The target is an HPt domain-containing protein from Sphingobacterium, and the starting design is a 67-residue helical minibinder. All structures and binding outcomes here are computed, and none has been checked by experiment.

Target sequence: MNHIDIELINQNMFDSHELIKQFVSMYLIQTPVDLDKLRQALVEGDLQKIGDTAHHIKPTMDYIGAFHLKEKFEELETNSKNEASLDSLRATFGVIDIEMKELLFELEQYEKTI

Starting design: MKRIIKLLESALESDEEFFYFMAQALIEYGKLNDEEAEKFKREFKEHKDSPEKGKELLKEFIKKLKA

Modelled complex:
């Protein structure tokens, strides 16, 4: 696992097998929805929405131990609020998008084992 | 207790789905059994259709946990 920390997920879900299953399932459903919102905000060039959406995704990286990705969402949030160019924000999101696909694949494989 | 408080603070900043999931997980599994925790659990369930009220209740509960 390059992105997720299974031991941390277990700890954060109180070592409850049922809660872990529910969390992973919800994460796999909701996170693509949130990423689509961020992608759409970047397409529209809506700096406020880019920042707000990145802000709300950021803490969900903590739940699964994806601290490198948390830092990239923080970079995106901060730079949108500082009115960085849209090309720069879209480049940062390009990296996020690739790494989030890898993260979600890892989480899908983990779901099969629980 | 510090990890529980950090999880609750992260839930306040999360989107609505993660907010409710994390809050409900803590209510059920967090072993919060005192009178203030029972009051929070009851009031939180009564306002589950208002994210704004739910967040207000959680903020107040976090303050009490830190006191």
């Amino acid at each position: 696992m390059n992105h997720i920390d299974i031991e941390l997920i277990n700890q954060n879900m109180f070592d409850s097998h049922e809660l872990i299953k529910q969390f992973v399932s919800m994460y796999l459903i909701q996170t693509p929805v949130d990423l689509d919102k961020l992608r759409q905000a970047l397409v529209e060039g809506d700096l406020q929405k880019i920042g707000d959406t990145a802000h709300h995704i950021k803490p969900t990286m903590d739940y699964i131990g994806a601290f490198h990705l948390k830092e990239k969402f923080e970079e995106l949030e901060t730079n949108s609020k500082n009115e960085a160019s849209l090309d720069s924000l879209r480049a940062t999101f390009g990296v996020i998008d690739i790494e989030m696909k890898e993260l979600l694949f890892e989480l899908e494989q983990y779901e099969k084992t629980i | 207790m510090k990890r529980i408080i950090k999880l609750l603070e992260s839930a306040l900043e999360s989107d609505e789905e993660f907010f409710y999931f994390m809050a409900q997980a803590l209510i059920e599994y967090g072993k919060l059994n005192d009178e203030e925790a029972e009051k929070f659990k009851r009031e939180f369930k009564e306002h589950k259709d208002s994210p704004e009220k739910g967040k207000e209740l959680l903020k107040e509960f976090i303050k009490k946990l830190k006191a």

The binder meets the target with its first two helices and the loop between them. Leu7, Ser10, Ala11 and Ser14 gather around the target's Tyr63, while Glu13 hydrogen-bonds to the target's His55 and His56. On the second helix, Phe18, Phe21 and Met22 cover a largely hydrophobic patch that includes the target's Met13, Phe23 and Met26. Farther along, Ala25, Leu26 and Tyr29 lie against the target's Phe14, Ser16 and Leu19.

## Arg3 and Leu7

What happens to predicted binding with Arg3 to Glu and Leu7 to Phe? On the binder's first helix, Arg3 grazes the target's Gln11 and Asn12, and Leu7 rests against the target's Asn12 and Tyr63.

Predicted binding gets much weaker, and no reliable pose emerges. A bulky ring may crowd the leucine's site, though the charge reversal could also contribute.

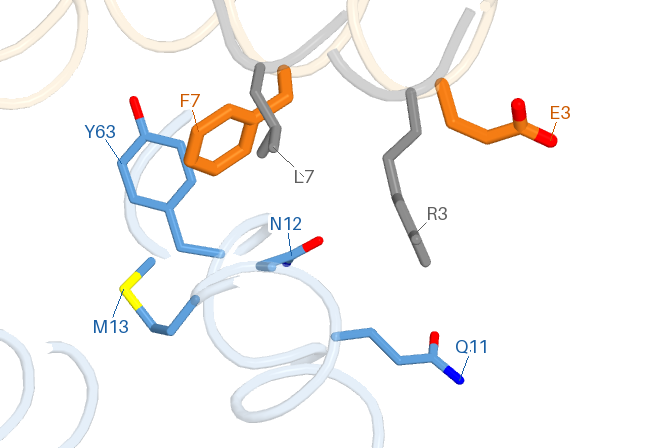
Leu7 to Phe and Arg3 to Glu are overlaid on the earlier pose near the target's Gln11, Asn12 and Tyr63, with old side chains gray, new ones orange and target residues blue. Each close-up shows one of several predicted models, with close polar atoms joined by dashes; the text goes by what most predictions agree on, which may be fewer bonds.

## Ser14 and Phe18

Would Ser14 to Leu with Phe18 to Val make the binder better? Ser14, in the loop, hydrogen-bonds to the target's Tyr63. Phe18 sits among the target's Phe23, Met26, Tyr27, Gln30, Thr60 and Tyr63.

Probably not; it looks far worse in the prediction, with no trustworthy placement. Leucine lacks serine's hydroxyl and valine fills much less space than phenylalanine, so either could be responsible.

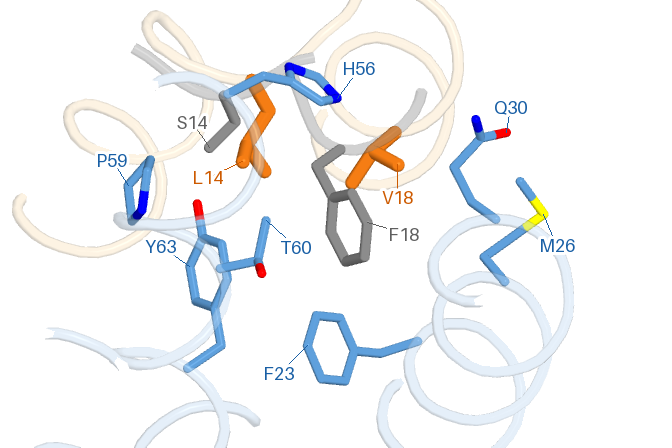
Phe18 to Val and Ser14 to Leu are shown with the target's Phe23, Met26, His56 and Tyr63.

## Arg3 and Ser14

Is a variant with Arg3 to Ser and Ser14 to Thr worth ordering? Arg3 only brushes the target's Gln11 and Asn12, while Ser14 bonds to the target's Tyr63.

No; predicted binding drops sharply, and the pose is uncertain. Threonine keeps a hydroxyl, so the loop may have little room for a larger side chain, or the loss of arginine may matter.

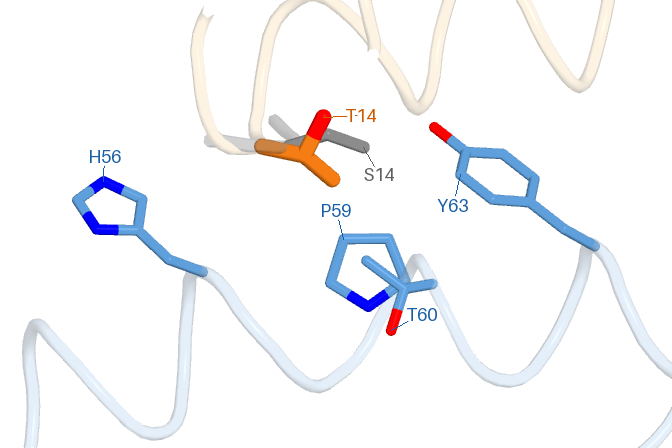
Ser14 to Thr is shown beside the target's His56, Pro59, Thr60 and Tyr63.

## Lys6 and Pro51

Do Lys6 to Arg and Pro51 to Val bring a gain in predicted affinity? Neither residue, on the binder's first and fourth helices respectively, touches the target consistently.

Yes, predicted affinity improves, and both substitutions carry into the best design so far. Neither new residue makes steady contact, although the binder's Glu13 now leans on the target's Pro59. The contacts do not really explain the gain, which may come indirectly through the binder's fold.

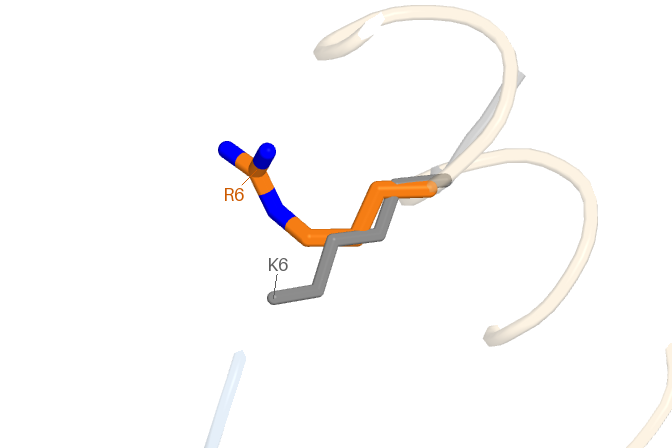
Lys6 to Arg is shown, with no target residue near enough to draw.

## Glu13 and Leu26

Which way does modelled binding move with Glu13 to Asn and Leu26 to Gly? Glu13 hydrogen-bonds to the target's His55 and, through backbone, His56, and also touches its Pro59. Leu26 lies against the target's Phe14.

Downward: predicted binding deteriorates. Asn13 hardly reaches its former partners, Gly26 makes no lasting contact, and Ser10 loses its backbone hydrogen bond to the target's Tyr63. Both replacements are probably too short to do the old residues' jobs.

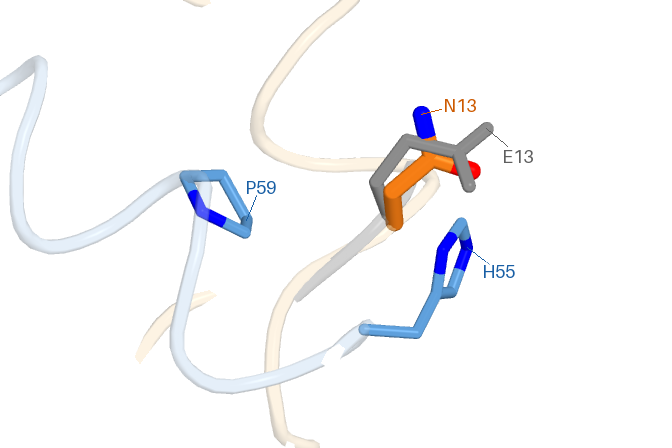
Glu13 to Asn is shown with the target's His55 and Pro59.

## Leu7 and Tyr29

How does computed binding respond to Leu7 to Gln and Tyr29 to His? Leu7 meets the target's Asn12 and Tyr63, and Tyr29 covers the target's Phe14, Ser16 and Leu19.

It is predicted to weaken greatly. Gln7 hydrogen-bonds to the target's Asn12 but leaves its Tyr63, and His29 no longer reaches the target's Ser16. Arg3, Glu13 and Phe21 also give up contacts. The new polar bond seems a poor trade for the lost packing.

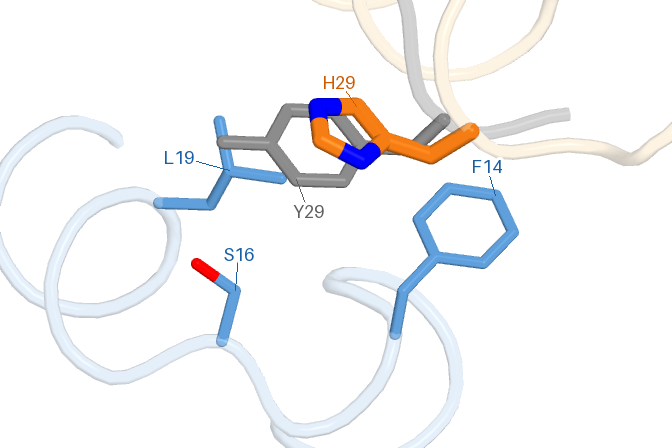
Tyr29 to His is shown against the target's Phe14, Ser16 and Leu19.

## Glu13 and Asp15

Would Glu13 to Thr with Asp15 to Tyr help? Glu13 engages the target's His55, His56 and Pro59. In the best design so far, the loop's Asp15 touches the target's His56 and forms a salt bridge with its Lys37, while lying near its like-charged Asp34.

Probably not; the prediction is far worse and yields no dependable pose. Threonine may be too short to reach the target's His55, and tyrosine gives up the salt bridge while adding bulk.

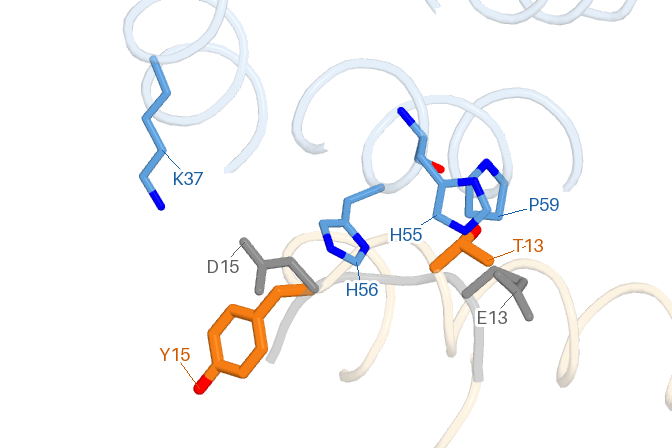
Glu13 to Thr and Asp15 to Tyr are overlaid on the earlier pose beside the target's Lys37, His55, His56 and Pro59.

## Leu7 and Ser10

Is a variant with Leu7 to Glu and Ser10 to Asn predicted to bind better or worse than the best design so far? Both original residues lie against the target's Tyr63, with Ser10 adding a backbone hydrogen bond and Leu7 also touching the target's Asn12.

Much worse, by prediction. Glu7 just skims the target's Asn12, Asn10 shifts to its Pro59, and neither holds the tyrosine. Arg3, Glu13 and Tyr29 lose contacts too. Nonpolar packing at position 7 and a small residue at position 10 probably suit this ring better.

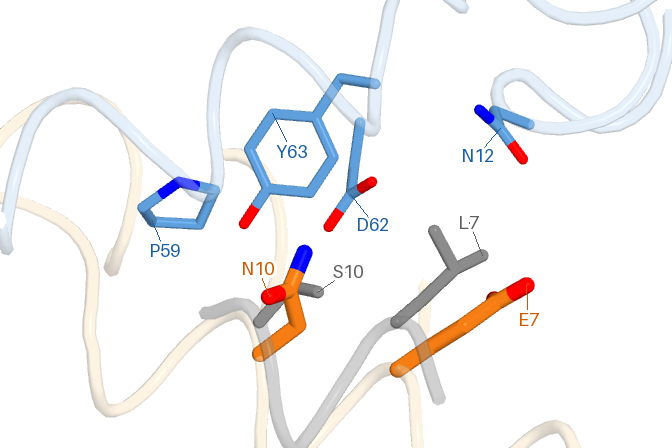
Ser10 to Asn and Leu7 to Glu are shown near the target's Asn12, Pro59, Asp62 and Tyr63.

## Asp15 and Phe18

Are Asp15 to Glu and Phe18 to Val expected to raise affinity? Asp15 pairs with the target's Lys37 and touches its His56, while Phe18 fills the hollow around the target's Phe23, Met26 and Tyr63.

No, predicted affinity falls steeply, and the binder has no clear placement. Glutamate preserves the charge and Val18 recurs from an earlier poor variant, so suspicion falls on the missing ring, though this pair cannot prove it.

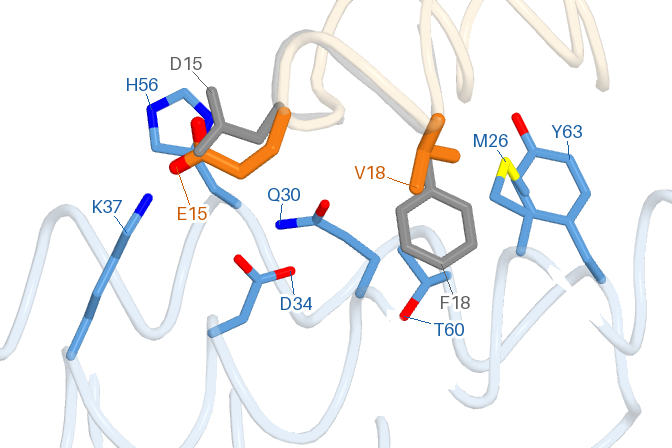
Phe18 to Val and Asp15 to Glu are shown with the target's Met26, Asp34, Lys37 and Tyr63.

## Arg3 and Met22

In which direction do Arg3 to Tyr and Met22 to Phe shift modelled binding? Arg3 now hydrogen-bonds to the target's Gln11 and Asn12. Met22 nestles among the target's Met13, Phe23 and Tyr63.

Steeply downward, in the prediction. Tyr3 scarcely touches the target's Gln11, and Phe22 loses the target's Phe23. Ser10 gains a hydrogen bond to the target's Asp62, but Glu13 and Leu26 each lose an interaction. A rigid ring may fit less well than flexible methionine, and the arginine's bonds are gone as well.

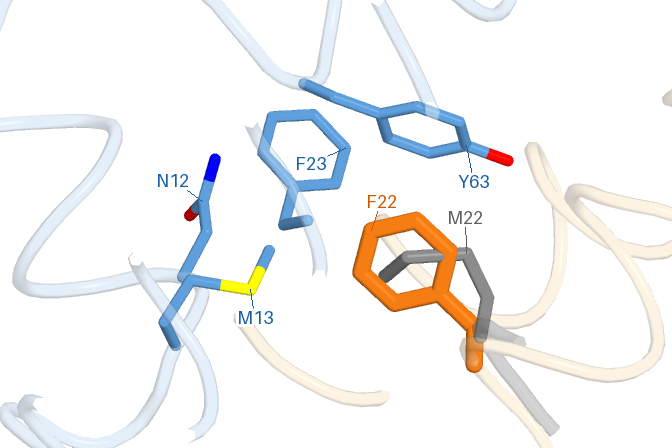
Met22 to Phe is shown among the target's Asn12, Met13, Phe23 and Tyr63.

## Arg3 and Phe18

What becomes of computed binding with Arg3 to His and Phe18 to Gly? Arg3 bonds to the target's Gln11 and Asn12, and Phe18 spans the site from the target's Met26 to its Tyr63.

Predicted binding becomes far weaker, with no settled pose. Glycine would leave the hydrophobic hollow empty and could loosen the helix, while histidine lacks arginine's reach.

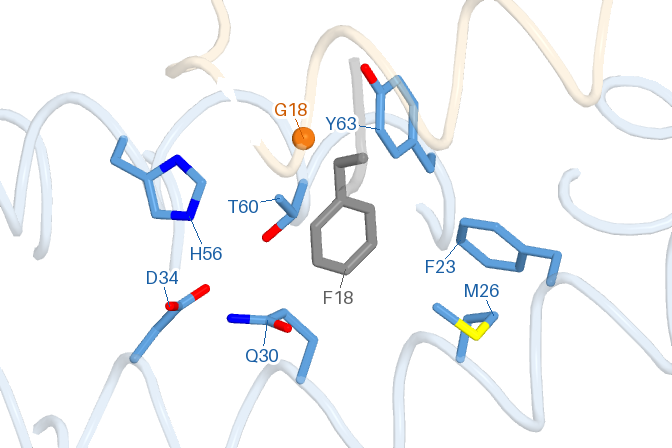
Phe18 to Gly is shown with the target's Phe23, Met26, Gln30, Thr60 and Tyr63.

## Ala25 and Leu26

Would Ala25 to Gly with Leu26 to Ile improve the binder? On the second helix, Ala25 touches the target's Leu19 and Leu26 touches its Phe14.

Probably, yes; predicted binding improves, and both substitutions join the best design so far. Gly25 only grazes the target's Phe14 and Leu19, while Ile26 keeps the contact with that phenylalanine. No substantial new contact explains the gain. Perhaps less bulk beside a reshaped hydrophobic side chain lets the helix seat better.

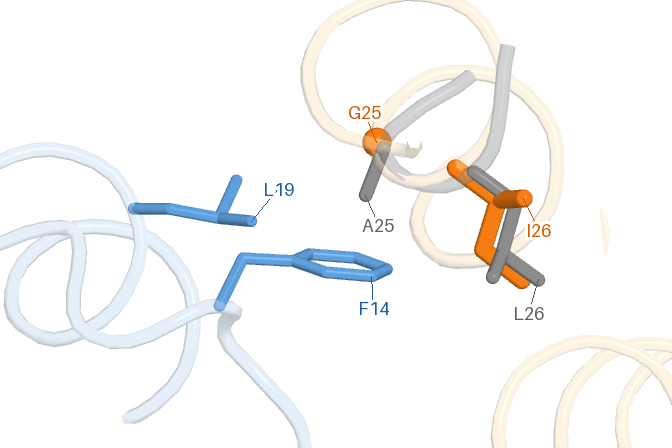
Ala25 to Gly and Leu26 to Ile are shown facing the target's Phe14 and Leu19.

## Asp15 and Glu17

Is the variant with Asp15 to Arg and Glu17 to Val one to order? In the best design so far, Asp15 simply rests on the target's His56, and Glu17 on its Gln30.

No; binding is predicted to be far worse. Arg15 forms a salt bridge with the target's Asp34 but also approaches its positive Lys37. Val17 adds contact with the target's Met26, Phe18 and Phe21 gain packing, and Met22 loses the target's Phe23. Charge repulsion and valine's poor fit in helices may contribute, but the contacts leave so large a drop unexplained.

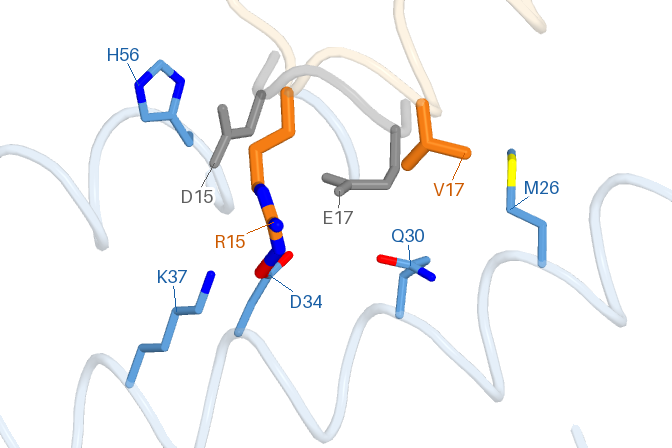
Asp15 to Arg and Glu17 to Val are shown with the target's Met26, Gln30, Asp34, Lys37 and His56.

## Arg3 and Phe18 again

Are Arg3 to Gln and Phe18 to Leu a route to higher predicted affinity? Arg3 hydrogen-bonds to the target's Gln11, and Phe18 contacts the target's Met26, Tyr27, Gln30, Thr60 and Tyr63.

No, they greatly reduce predicted affinity. Gln3 bonds to the target's Asn12 instead, and Leu18 reaches only its Phe23 and Tyr63. Despite some gains elsewhere, Ser10 and Ser14 lose their hydrogen bonds to that tyrosine, and Glu13 its bond to the target's His56. Hydrophobicity alone seems insufficient at position 18, where the broad ring may also position its neighbors.

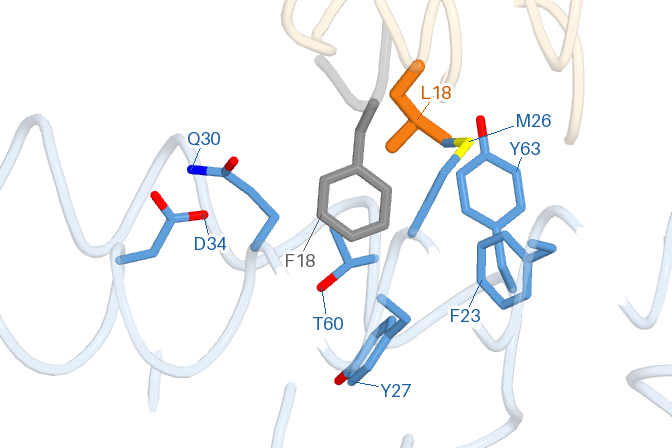
Phe18 to Leu is shown among the target's Phe23, Met26, Tyr27, Gln30, Thr60 and Tyr63.

## Asp15 and Gly25

Is binding expected to go up or down with Asp15 to Thr and Gly25 to Leu? Asp15 touches the target's His56, and Gly25 sits lightly by its Phe14 and Leu19.

Down: predicted binding declines. Thr15 hydrogen-bonds to the target's Asp34 and the backbone of its His56, and Leu25 presses against the target's Met13, Phe14 and Leu19. However, Glu13, Phe21 and Tyr29 lose contact with the target's Pro59, Leu19 and Ser16, respectively. The leucine may act as a wedge, gaining contacts at its neighbors' expense.

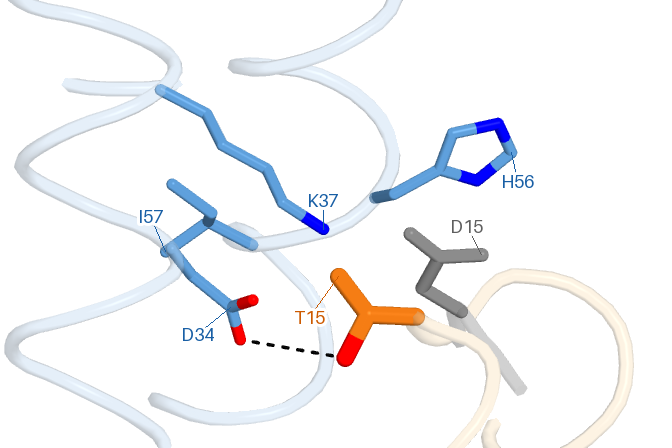
Asp15 to Thr is shown beside the target's Asp34, Lys37, His56 and Ile57.

## Asp15 and Tyr29

What do Asp15 to Asn and Tyr29 to Gln do to modelled binding? Asp15 lies on the target's His56, and Tyr29 across its Phe14, Ser16 and Leu19.

Predicted binding gets weaker. Asn15 trades the target's His56 for a hydrogen bond to its Asp34, and Gln29, like histidine earlier, misses the target's Ser16. Phe18 and Phe21 find new partners, but Glu13 leaves the target's Pro59 and Phe21 its Leu19. Tyrosine's long, flat side chain probably covers this edge better.

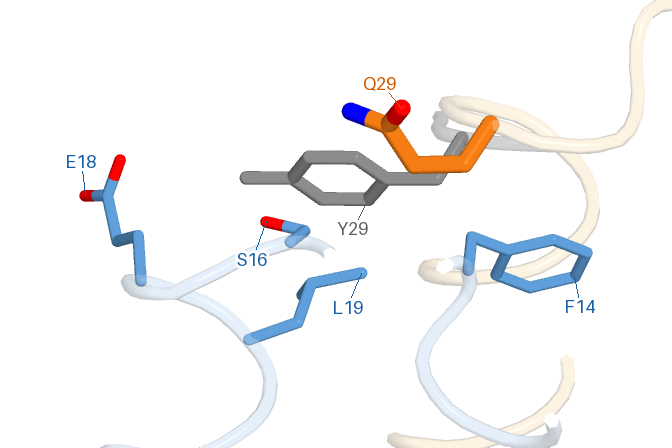
Tyr29 to Gln is shown near the target's Phe14, Ser16, Glu18 and Leu19.

## Arg3 and Arg6

Would Arg3 to Lys with Arg6 to Lys make the binder better? Arg3 lies against and hydrogen-bonds to the target's Gln11, while Arg6 has no regular partner on the target.

Probably not; predicted binding looks unchanged, and the best design so far stays as it is. Lys3 only brushes the target's Gln11, Lys6 stays clear, and Leu7 slips off the target's Tyr63. Keeping a long, positive side chain at position 3 may matter more than its particular hydrogen bond.

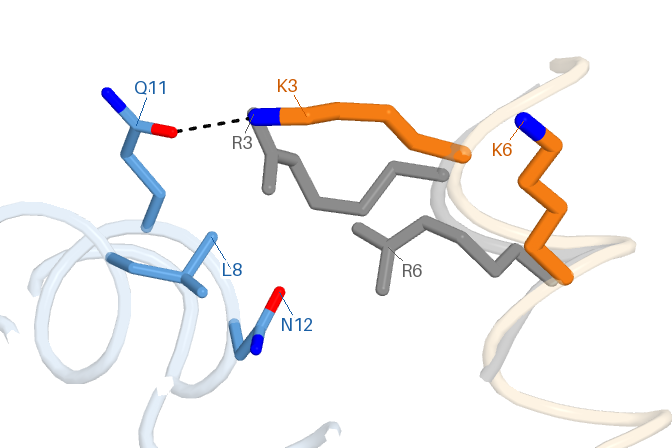
Arg3 to Lys and Arg6 to Lys are shown with the target's Leu8, Gln11 and Asn12.

## What this target wants

The best design overall carries Lys6 to Arg, Ala25 to Gly, Leu26 to Ile and Pro51 to Val. It is predicted to bind far better than the start, with a confidently modelled interface.

Final design: MKRIIRLLESALESDEEFFYFMAQGIIEYGKLNDEEAEKFKREFKEHKDSVEKGKELLKEFIKKLKA

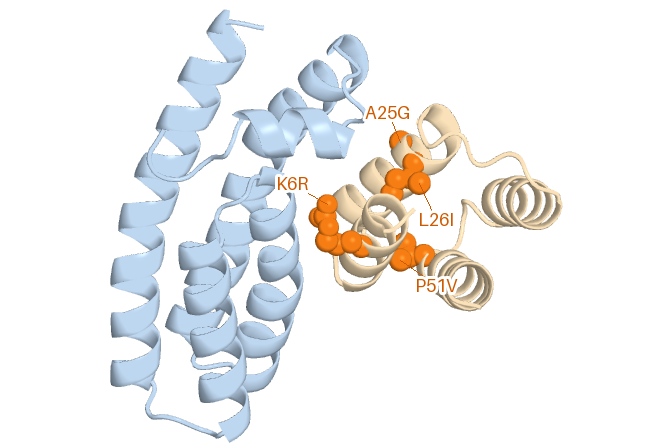
The final complex is shown with the target pale blue, the binder pale orange and the side chains that differ from the start as orange spheres.

Every variant changes a pair of residues, so preferences at single positions are inferences. The predictions favor a hydrophobic core on the binder's second helix, with a broad aromatic ring at position 18 and flexible methionine at 22. Phe21, never varied, covers the target's Leu19, Phe23 and Met26. Near the target's Phe14, they favor a tiny residue at position 25, a branched hydrophobic one at 26 and tyrosine at 29.

Around the target's Tyr63, the predictions favor leucine at binder position 7 and small serines at 10 and 14. They also favor glutamate at 13 to reach the target's His55, aspartate at 15 and a long, positive side chain at 3.

They count against shrinking the binder's Phe18, making position 7 polar or adding bulk at 14, 22 or 25. New bonds to the target's Asp34 appear only in variants with weaker predicted binding, so an added contact is best judged alongside those it displaces.